# Tuning an antibody against a charged helix-turn-helix surface

A site rich in charged and polar side chains is hard to bind, because every polar group stripped of water needs a new partner. The site on this target, a DNA-binding helix-turn-helix protein from Treponema phagedenis, mixed arginines and glutamates with amide-bearing loops and some nonpolar surface. All structures and binding outcomes here were computed, and none was measured.

Target sequence: MSDEFYNFSEILAKNLKRLRRRENISQMELALRANLSTTFINSIENQQRWVSPSTLSKLAKSLQAYPHELFLSDDAPQNTFTGNSEHQHMITELRDILEKYT

Starting antibody Fv: VH: QVQLVQSGAEVKKPGSSVKVSCKTSGGTFSSYPINWVRQAPGQGPEWMGRVSPYWDTTNYAQKFQGRITITADKSTSTAYMELSSLTSEDTAIYYCARHREYGYVVGLAYWGQGTLVTVSS VL: QSVLTQPPSASGTPGQRVTISCSGSSSNIGSNYVNWYQHLPGTAPKLLMSSNDERASGVPARFSGSKSGTSASLAISGLRSEDEADYYCASNESGLYGWVFGGGTKLTVL

Predicted starting complex, target first:
Amino acid sequence: MSDEFYNFSEILAKNLKRLRRRENISQMELALRANLSTTFINSIENQQRWVSPSTLSKLAKSLQAYPHELFLSDDAPQNTFTGNSEHQHMITELRDILEKYT
Amino acid sequence: QVQLVQSGAEVKKPGSSVKVSCKTSGGTFSSYPINWVRQAPGQGPEWMGRVSPYWDTTNYAQKFQGRITITADKSTSTAYMELSSLTSEDTAIYYCARHREYGYVVGLAYWGQGTLVTVSS
Amino acid sequence: QSVLTQPPSASGTPGQRVTISCSGSSSNIGSNYVNWYQHLPGTAPKLLMSSNDERASGVPARFSGSKSGTSASLAISGLRSEDEADYYCASNESGLYGWVFGGGTKLTVL
């Protein structure tokens, strides 16, 4: 088994970005919804700050998300996130196909 | 896979109300937000509101505030949109829509088949 | 009318590049992301682009999106007859949990 350290700051940052995009909103709009500062949201997404339980609840509610969605992780140890939109589309297409048949 | 199935077309008189249902099947969780969007003939889509069943919250477009009620029944995975005080300007196709459960491409990815509501005297 | 402004029509010949503009304000496009929807008569809208420039599943690479200030643009290169459709931009309105849409652009392939 590979030695797994769960970098919860990285996991939260990635999921916060994903869920903001799902809501089609900026950091500033999320901050407004959650009654937090834009600087605070930016700090979380840059892995510079952690969050309290109440802040997690505000974020999940503001993102219209289940709380567990803030902590989704990749399913494979070698799975890599890329900034390449084409690669991201390819991954999504595969998941769409699998979802269709499950 | 997620599917949204809406109730059938309706013909209504001015001043009455309509209630459109949207049943979600498939997917892992039944309490994701459901959005309502309508499209009148010759016009672009118009967002009406949403219900978030997990948080038990609703949001309505200002234009419809006071005339619209959006609800959800978690046990049947069904959302409802009721619009009152109908006029001929409310004649449109009404859609329910929601985001994907996962993936990187986001936005309203799943749409119901649409419900035509015709308001005529 | 529509919160976001689009030209009502656009046209091109096969192989051309066509752009469709979408104009908003600081409270929508200027602050938030832009999506694009493709709409064929008799069907529900189909998500085409998200997050300004990310293509939805199954969308060819010849579709691209961009945003600058309070405006957004959808570009279609290598135009094909199958691209003939209505195209709608969408964004969120700041301070509200709400979507705003453009009035649509009917693209004709000549």

Numbering is sequential along each chain. Antibody residues are marked heavy or light, and unmarked residues belong to the target. Initially, the first two heavy-chain binding loops covered the region around Gln64 and Tyr66, while the light chain gathered around Asn24. Each design was built from, and compared with, the best so far, called the working design.

## 1. Heavy S52V + heavy V106K + light Y33H + light A56P

Against the starting design, predicted binding was far weaker. Heavy Ser52 had hydrogen-bonded to Gln64, heavy Val106 had rested against Arg21 and Arg22, and light Tyr33 had covered Arg21, Asn24 and Ile25. Light Ala56 had no steady contact. No reliable pose emerged. Losing a hydroxyl and placing lysine beside arginines were plausible liabilities, but neither was isolated.

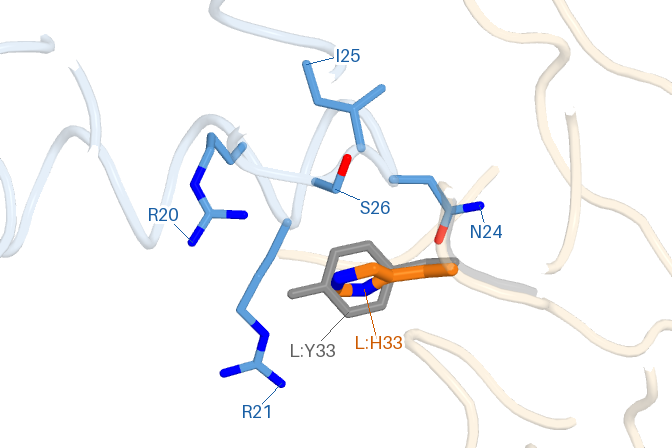
Light Y33H near target Arg21, Asn24 and Ile25, with the old side chain gray, the new one orange and target residues blue. Throughout, dashed lines are the polar contacts of just the one model drawn; the description keeps to bonds found in a majority of the models.

## 2. Light Y33D

Swapped into the working design, light Y33D impaired predicted binding. The aspartate could not be placed with confidence. Although an acid might have paired with Arg21, the result suggested that it was a poor substitute for the broad, uncharged surface of tyrosine beside Asn24.

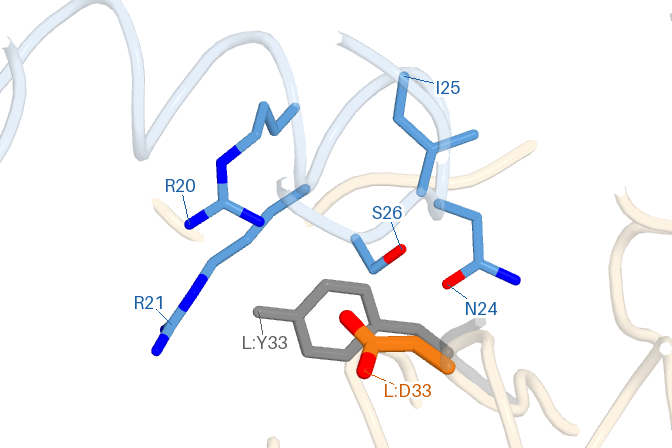
Light Y33D laid onto the earlier pose, with target Arg21, Asn24 and Ile25.

## 3. Heavy H99Q + heavy Y104G

This variant had lower predicted affinity than the working design. Heavy His99 had leaned on Arg22, whereas heavy Tyr104 had only grazed Asp74. Lost histidine packing or a more flexible loop could have been responsible, but the variant gave no dependable pose to distinguish them.

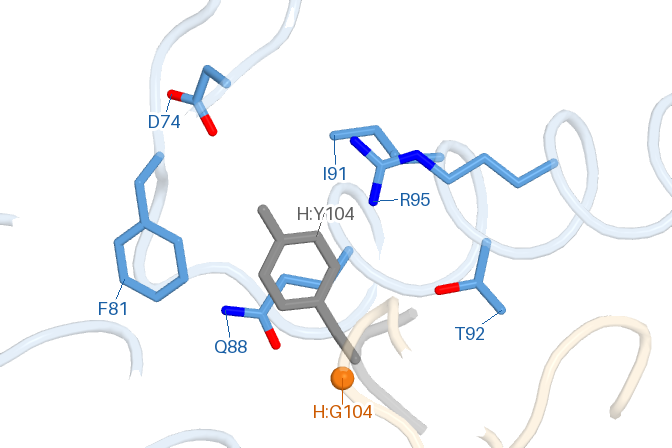
Heavy Y104G laid onto the earlier pose, with target Asp74, Phe81 and Gln88.

## 4. Heavy P33V + heavy R50P + light E54K + light A90N

The computed effect of these changes was to weaken binding greatly. Heavy Arg50 had formed a salt bridge with Glu23, and light Glu54 with Arg21. Heavy Pro33 had contacted Gln64, and light Ala90 had brushed Asn24. The new pose was uncertain, but removing one paired charge and reversing the other probably contributed.

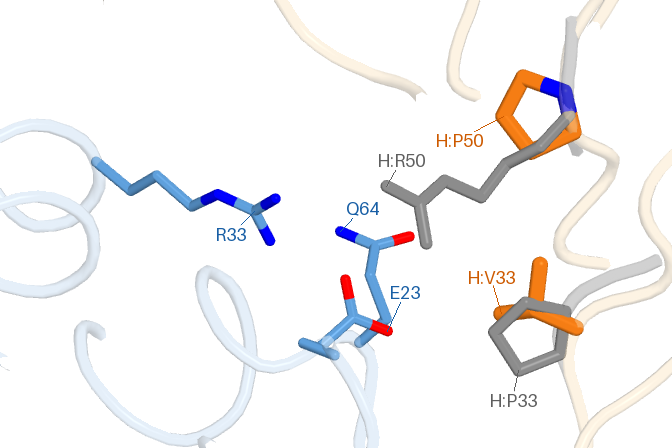
Heavy R50P + heavy P33V laid onto the earlier pose, with target Glu23, Arg33 and Gln64.

## 5. Heavy S30I + light A90G

Modelling indicated that this pair weakened the interface. Heavy Ser30 and light Ala90 had made only marginal contact with Tyr66 and Asn24, respectively, and the variant lacked a trustworthy pose. The contacts did not explain the loss.

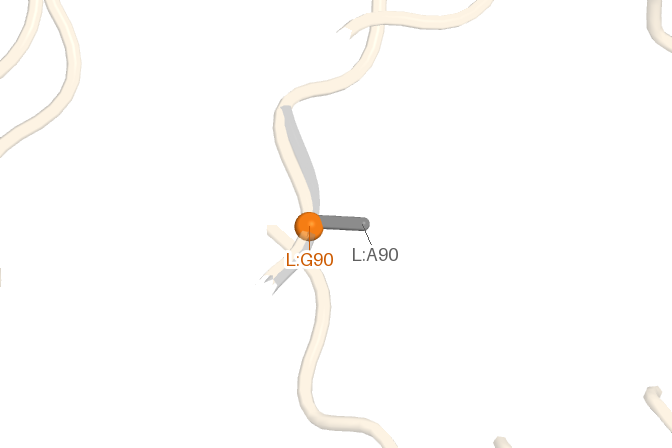
Light A90G laid onto the earlier pose, with no target residue close enough to draw.

## 6. Heavy P33E + light S91W

The predicted result was a large loss of binding relative to the working design. Heavy Pro33 had lain against Gln64, and light Ser91 had scarcely reached Asn24. No binding geometry was established. A new charge and a bulky ring might each have disturbed the surrounding loops.

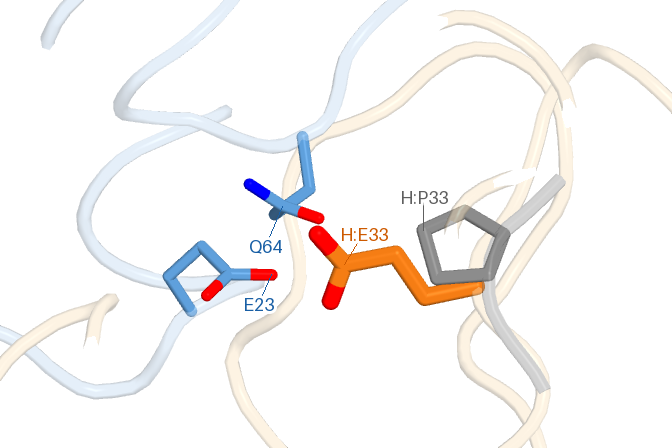
Heavy P33E laid onto the earlier pose, with target Glu23 and Gln64.

## 7. Heavy T57I + light N32R

Against the working design, predicted binding was far stronger. Heavy Ile57 packed against Lys61 and Gln64, which threonine had only skimmed. Light Asn32 had contacted Ile25 and bonded to the Ser26 backbone. Its arginine replacement lay along Asn24 and Ile25, hydrogen-bonded to the Asn24 backbone and formed a salt bridge with Glu29.

The pose shifted. Light Asn92 gained a hydrogen bond to Asn24 and heavy Ser52 settled against Gln64, while heavy Phe29 left Tyr66 and His68 and heavy Ser31 lost its backbone bond to Tyr66. Better packing and charge pairing may both have helped. Both changes were carried forward.

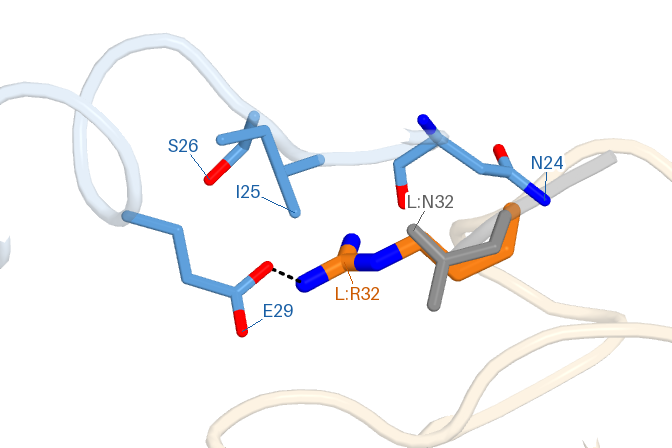
Light N32R with target Asn24, Ile25, Ser26 and Glu29, the old binder laid onto the new pose.

## 8. Heavy S31G

Introduced into the working design, heavy S31G boosted predicted binding. Serine had simply rested on Tyr66, whereas glycine restored the backbone hydrogen bond to it, and heavy Thr28 also came into contact with that tyrosine. Glycine's conformational freedom probably let the backbone approach more favorably. The change was kept.

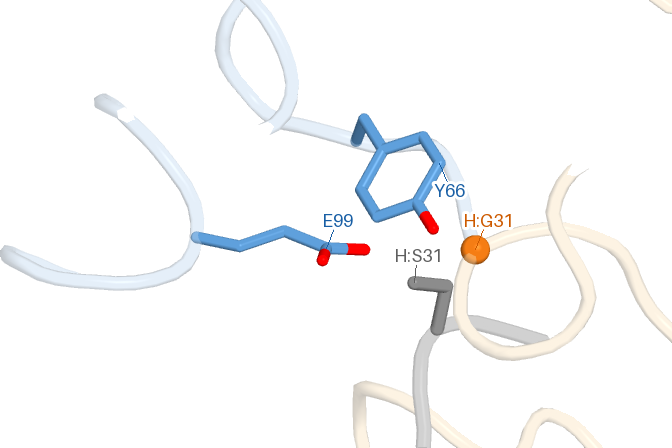
Heavy S31G with target Tyr66 and Glu99.

## 9. Heavy R100N + heavy E101F

This variant's predicted affinity was similar to that of the working design. Heavy position 100 stayed at the fringe of Arg22. Heavy Glu101 had hardly touched Arg22 and Glu69, while its replacement packed against Arg95, and heavy Tyr102 met Gln88 and Arg95. The added contacts brought no evident benefit, and neither change was kept.

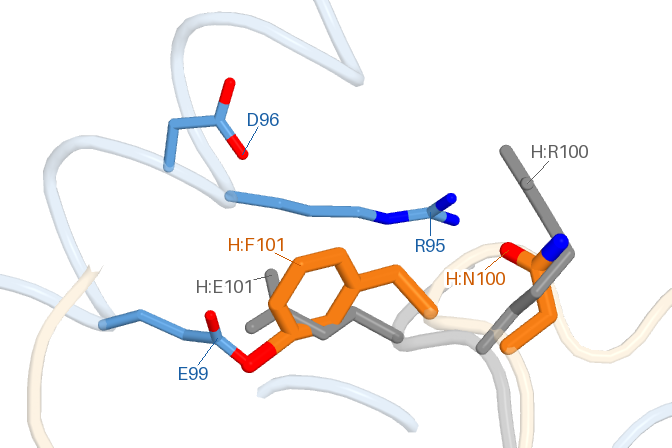
Heavy R100N + heavy E101F with target Arg95, Asp96 and Glu99, the old binder laid onto the new pose.

## 10. Heavy N59L + heavy G103S

The modelled effect of this pair was to weaken binding. Heavy Asn59 had hydrogen-bonded to Gln64, which a leucine side chain cannot do. Heavy Gly103 had grazed Arg18, and its serine replacement bonded through the backbone to Arg22. Heavy Tyr102 gained a hydrogen bond to His68, while heavy Tyr32 lost contact with Glu69. The missing Gln64 bond may have outweighed the gains.

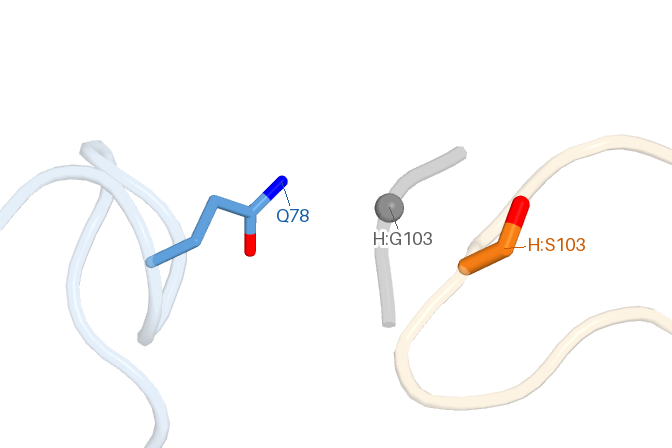
Heavy G103S with target Gln78.

## 11. Light Y33L

Modelling indicated that light Y33L left the interface about as strong as before. Leucine preserved both the packing and the backbone hydrogen bond with Asn24, but not the Arg21 contact. Heavy Tyr104 also lost its packing with Arg21, and heavy Tyr32 with Glu69. Set beside the earlier aspartate result, this suggested that nonpolar bulk mattered more than aromaticity. Tyrosine was retained.

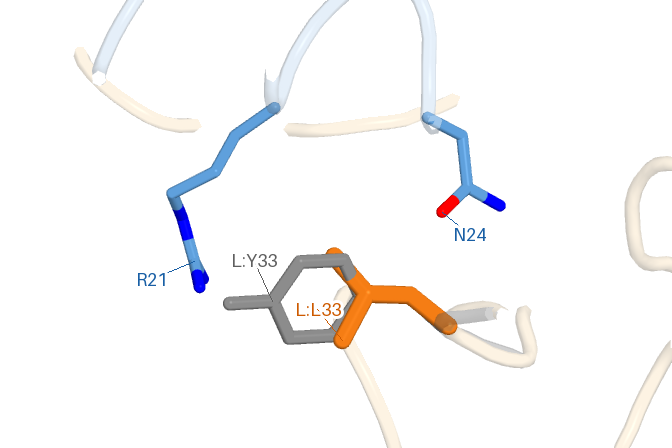
Light Y33L with target Arg21 and Asn24, the old binder laid onto the new pose.

## 12. Heavy R100K

The predicted result for heavy R100K was parity with the working design. Lysine, like arginine, made only glancing contact with Arg22, consistent with a peripheral position. The change was not adopted.

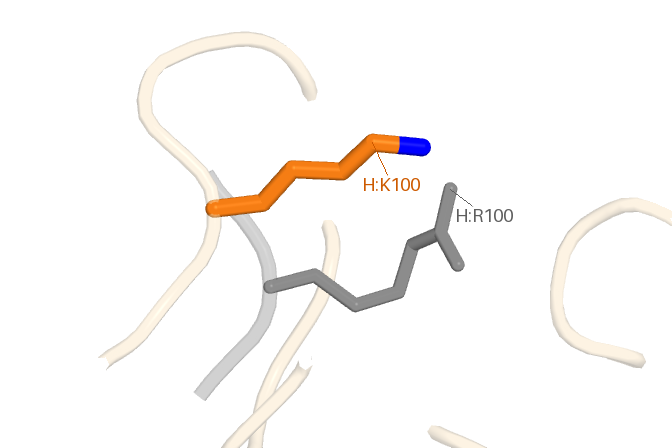
Heavy R100K, with no target residue close enough to draw.

## 13. Light N92W

Against the working design, light N92W was predicted to bind far more weakly. Light Asn92 had both packed against and hydrogen-bonded to Asn24, and no credible pose was found with tryptophan. The large ring probably crowded a spot suited to a small amide.

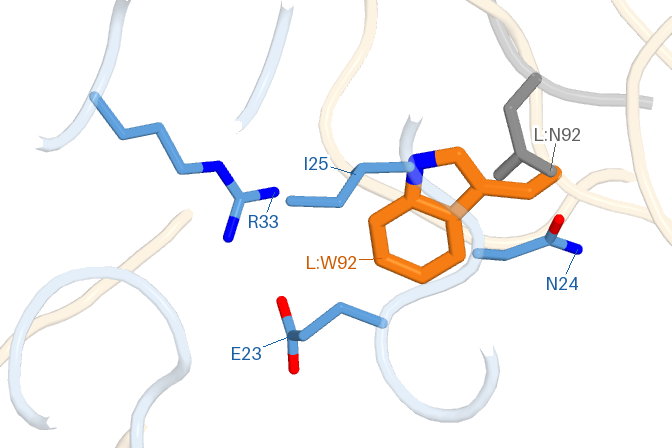
Light N92W with target Glu23, Asn24, Ile25 and Arg33.

## 14. Heavy Y54W + heavy Y104G

Swapped into the working design, these changes did not appreciably alter predicted binding. Heavy Trp54 kept the tyrosine's contacts with Tyr66 and Pro67 but lost its hydrogen bond to Thr102. Removing the heavy Tyr104 ring gave up packing against Arg18 and Arg21, while heavy Gly103 gained a backbone bond to Arg18, perhaps in compensation. Neither change was kept.

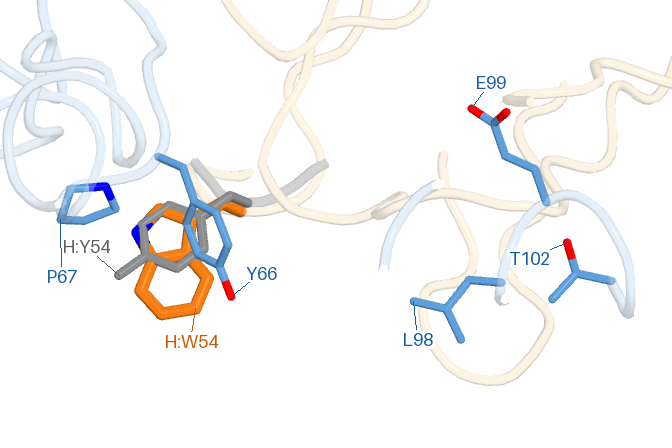
Heavy Y54W with target Tyr66, Pro67 and Thr102.

## 15. Heavy R100K + light S94D

This variant's computed affinity was similar to that of the working design. Heavy position 100 again stayed marginal to Arg22. Light Ser94 had only brushed Glu29; aspartate put a like charge beside it, and the light Arg32 salt bridge disappeared. The contacts did not explain why this was tolerated. The working design stayed unchanged.

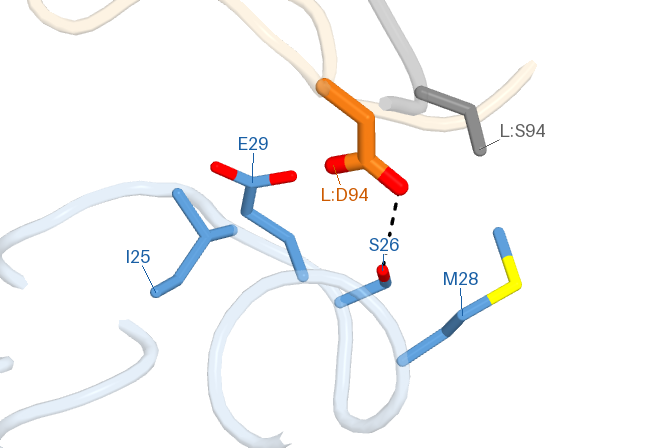
Light S94D with target Ile25, Ser26, Met28 and Glu29.

## 16. Heavy Y32D + heavy Y104F + light R32K + light S94K

The predicted effect of these changes was to strengthen binding. Heavy Asp32 traded the tyrosine's packing against Tyr66 and Glu69 for a salt bridge with Arg22, despite sitting near the like-charged Glu69. Heavy Phe104 still met Arg18 but no longer Arg21. Light Lys32 reproduced the arginine's interactions with Asn24 and Glu29, and light Lys94, like serine, scarcely reached Glu29.

Heavy Tyr102 also hydrogen-bonded to His68 and packed against His68 and Glu69. These contacts and the new salt bridge were plausible sources of the gain, though no single change could be credited. All four were kept.

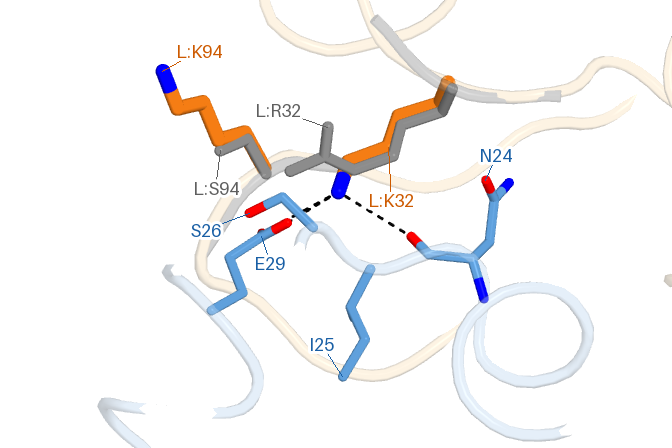
Light R32K + light S94K with target Asn24, Ile25, Ser26 and Glu29, the old binder laid onto the new pose.

## What the predictions favored

Design 16 was the best overall, with a confidently modelled interface and far stronger predicted binding than the start. It carried heavy S31G + Y32D + T57I + Y104F and light N32K + S94K.

Final sequence: VH: QVQLVQSGAEVKKPGSSVKVSCKTSGGTFSGDPINWVRQAPGQGPEWMGRVSPYWDITNYAQKFQGRITITADKSTSTAYMELSSLTSEDTAIYYCARHREYGFVVGLAYWGQGTLVTVSS VL: QSVLTQPPSASGTPGQRVTISCSGSSSNIGSKYVNWYQHLPGTAPKLLMSSNDERASGVPARFSGSKSGTSASLAISGLRSEDEADYYCASNEKGLYGWVFGGGTKLTVL

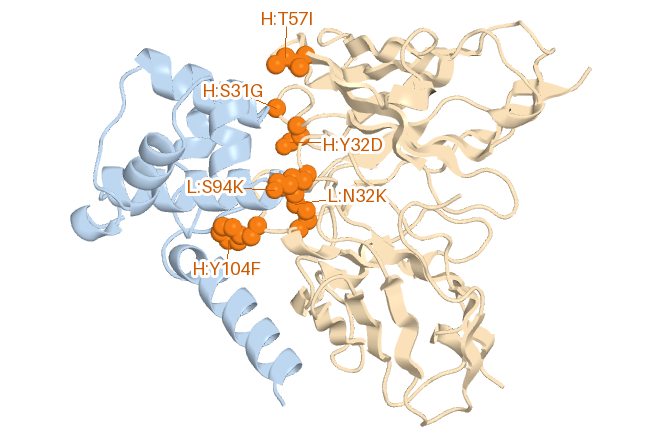
The final complex, with the target pale blue, the binder pale orange and side chains that differ from the start as orange spheres.

Around Asn24, the predictions favored a small amide at light 92, tyrosine or leucine at light 33, and a long positive side chain at light 32 to reach Glu29. Around Gln64 and Tyr66, they favored glycine at heavy 31, alongside aromatic rings at heavy 54 and 55, isoleucine at heavy 57 and a hydrogen-bonding amide at heavy 59. Heavy Trp55 was never varied, nor was heavy Tyr102, which covered His68.

Charge pairing completed the modelled interface: heavy Asp32 with Arg22, heavy Arg50 with Glu23, and light Glu54 with Arg21. The clearest things to avoid were aspartate at light 33 and tryptophan at light 92. On the less direct evidence of combined changes, the predictions also disfavored breaking the Glu23 and Arg21 salt bridges or depriving Gln64 of its polar partners.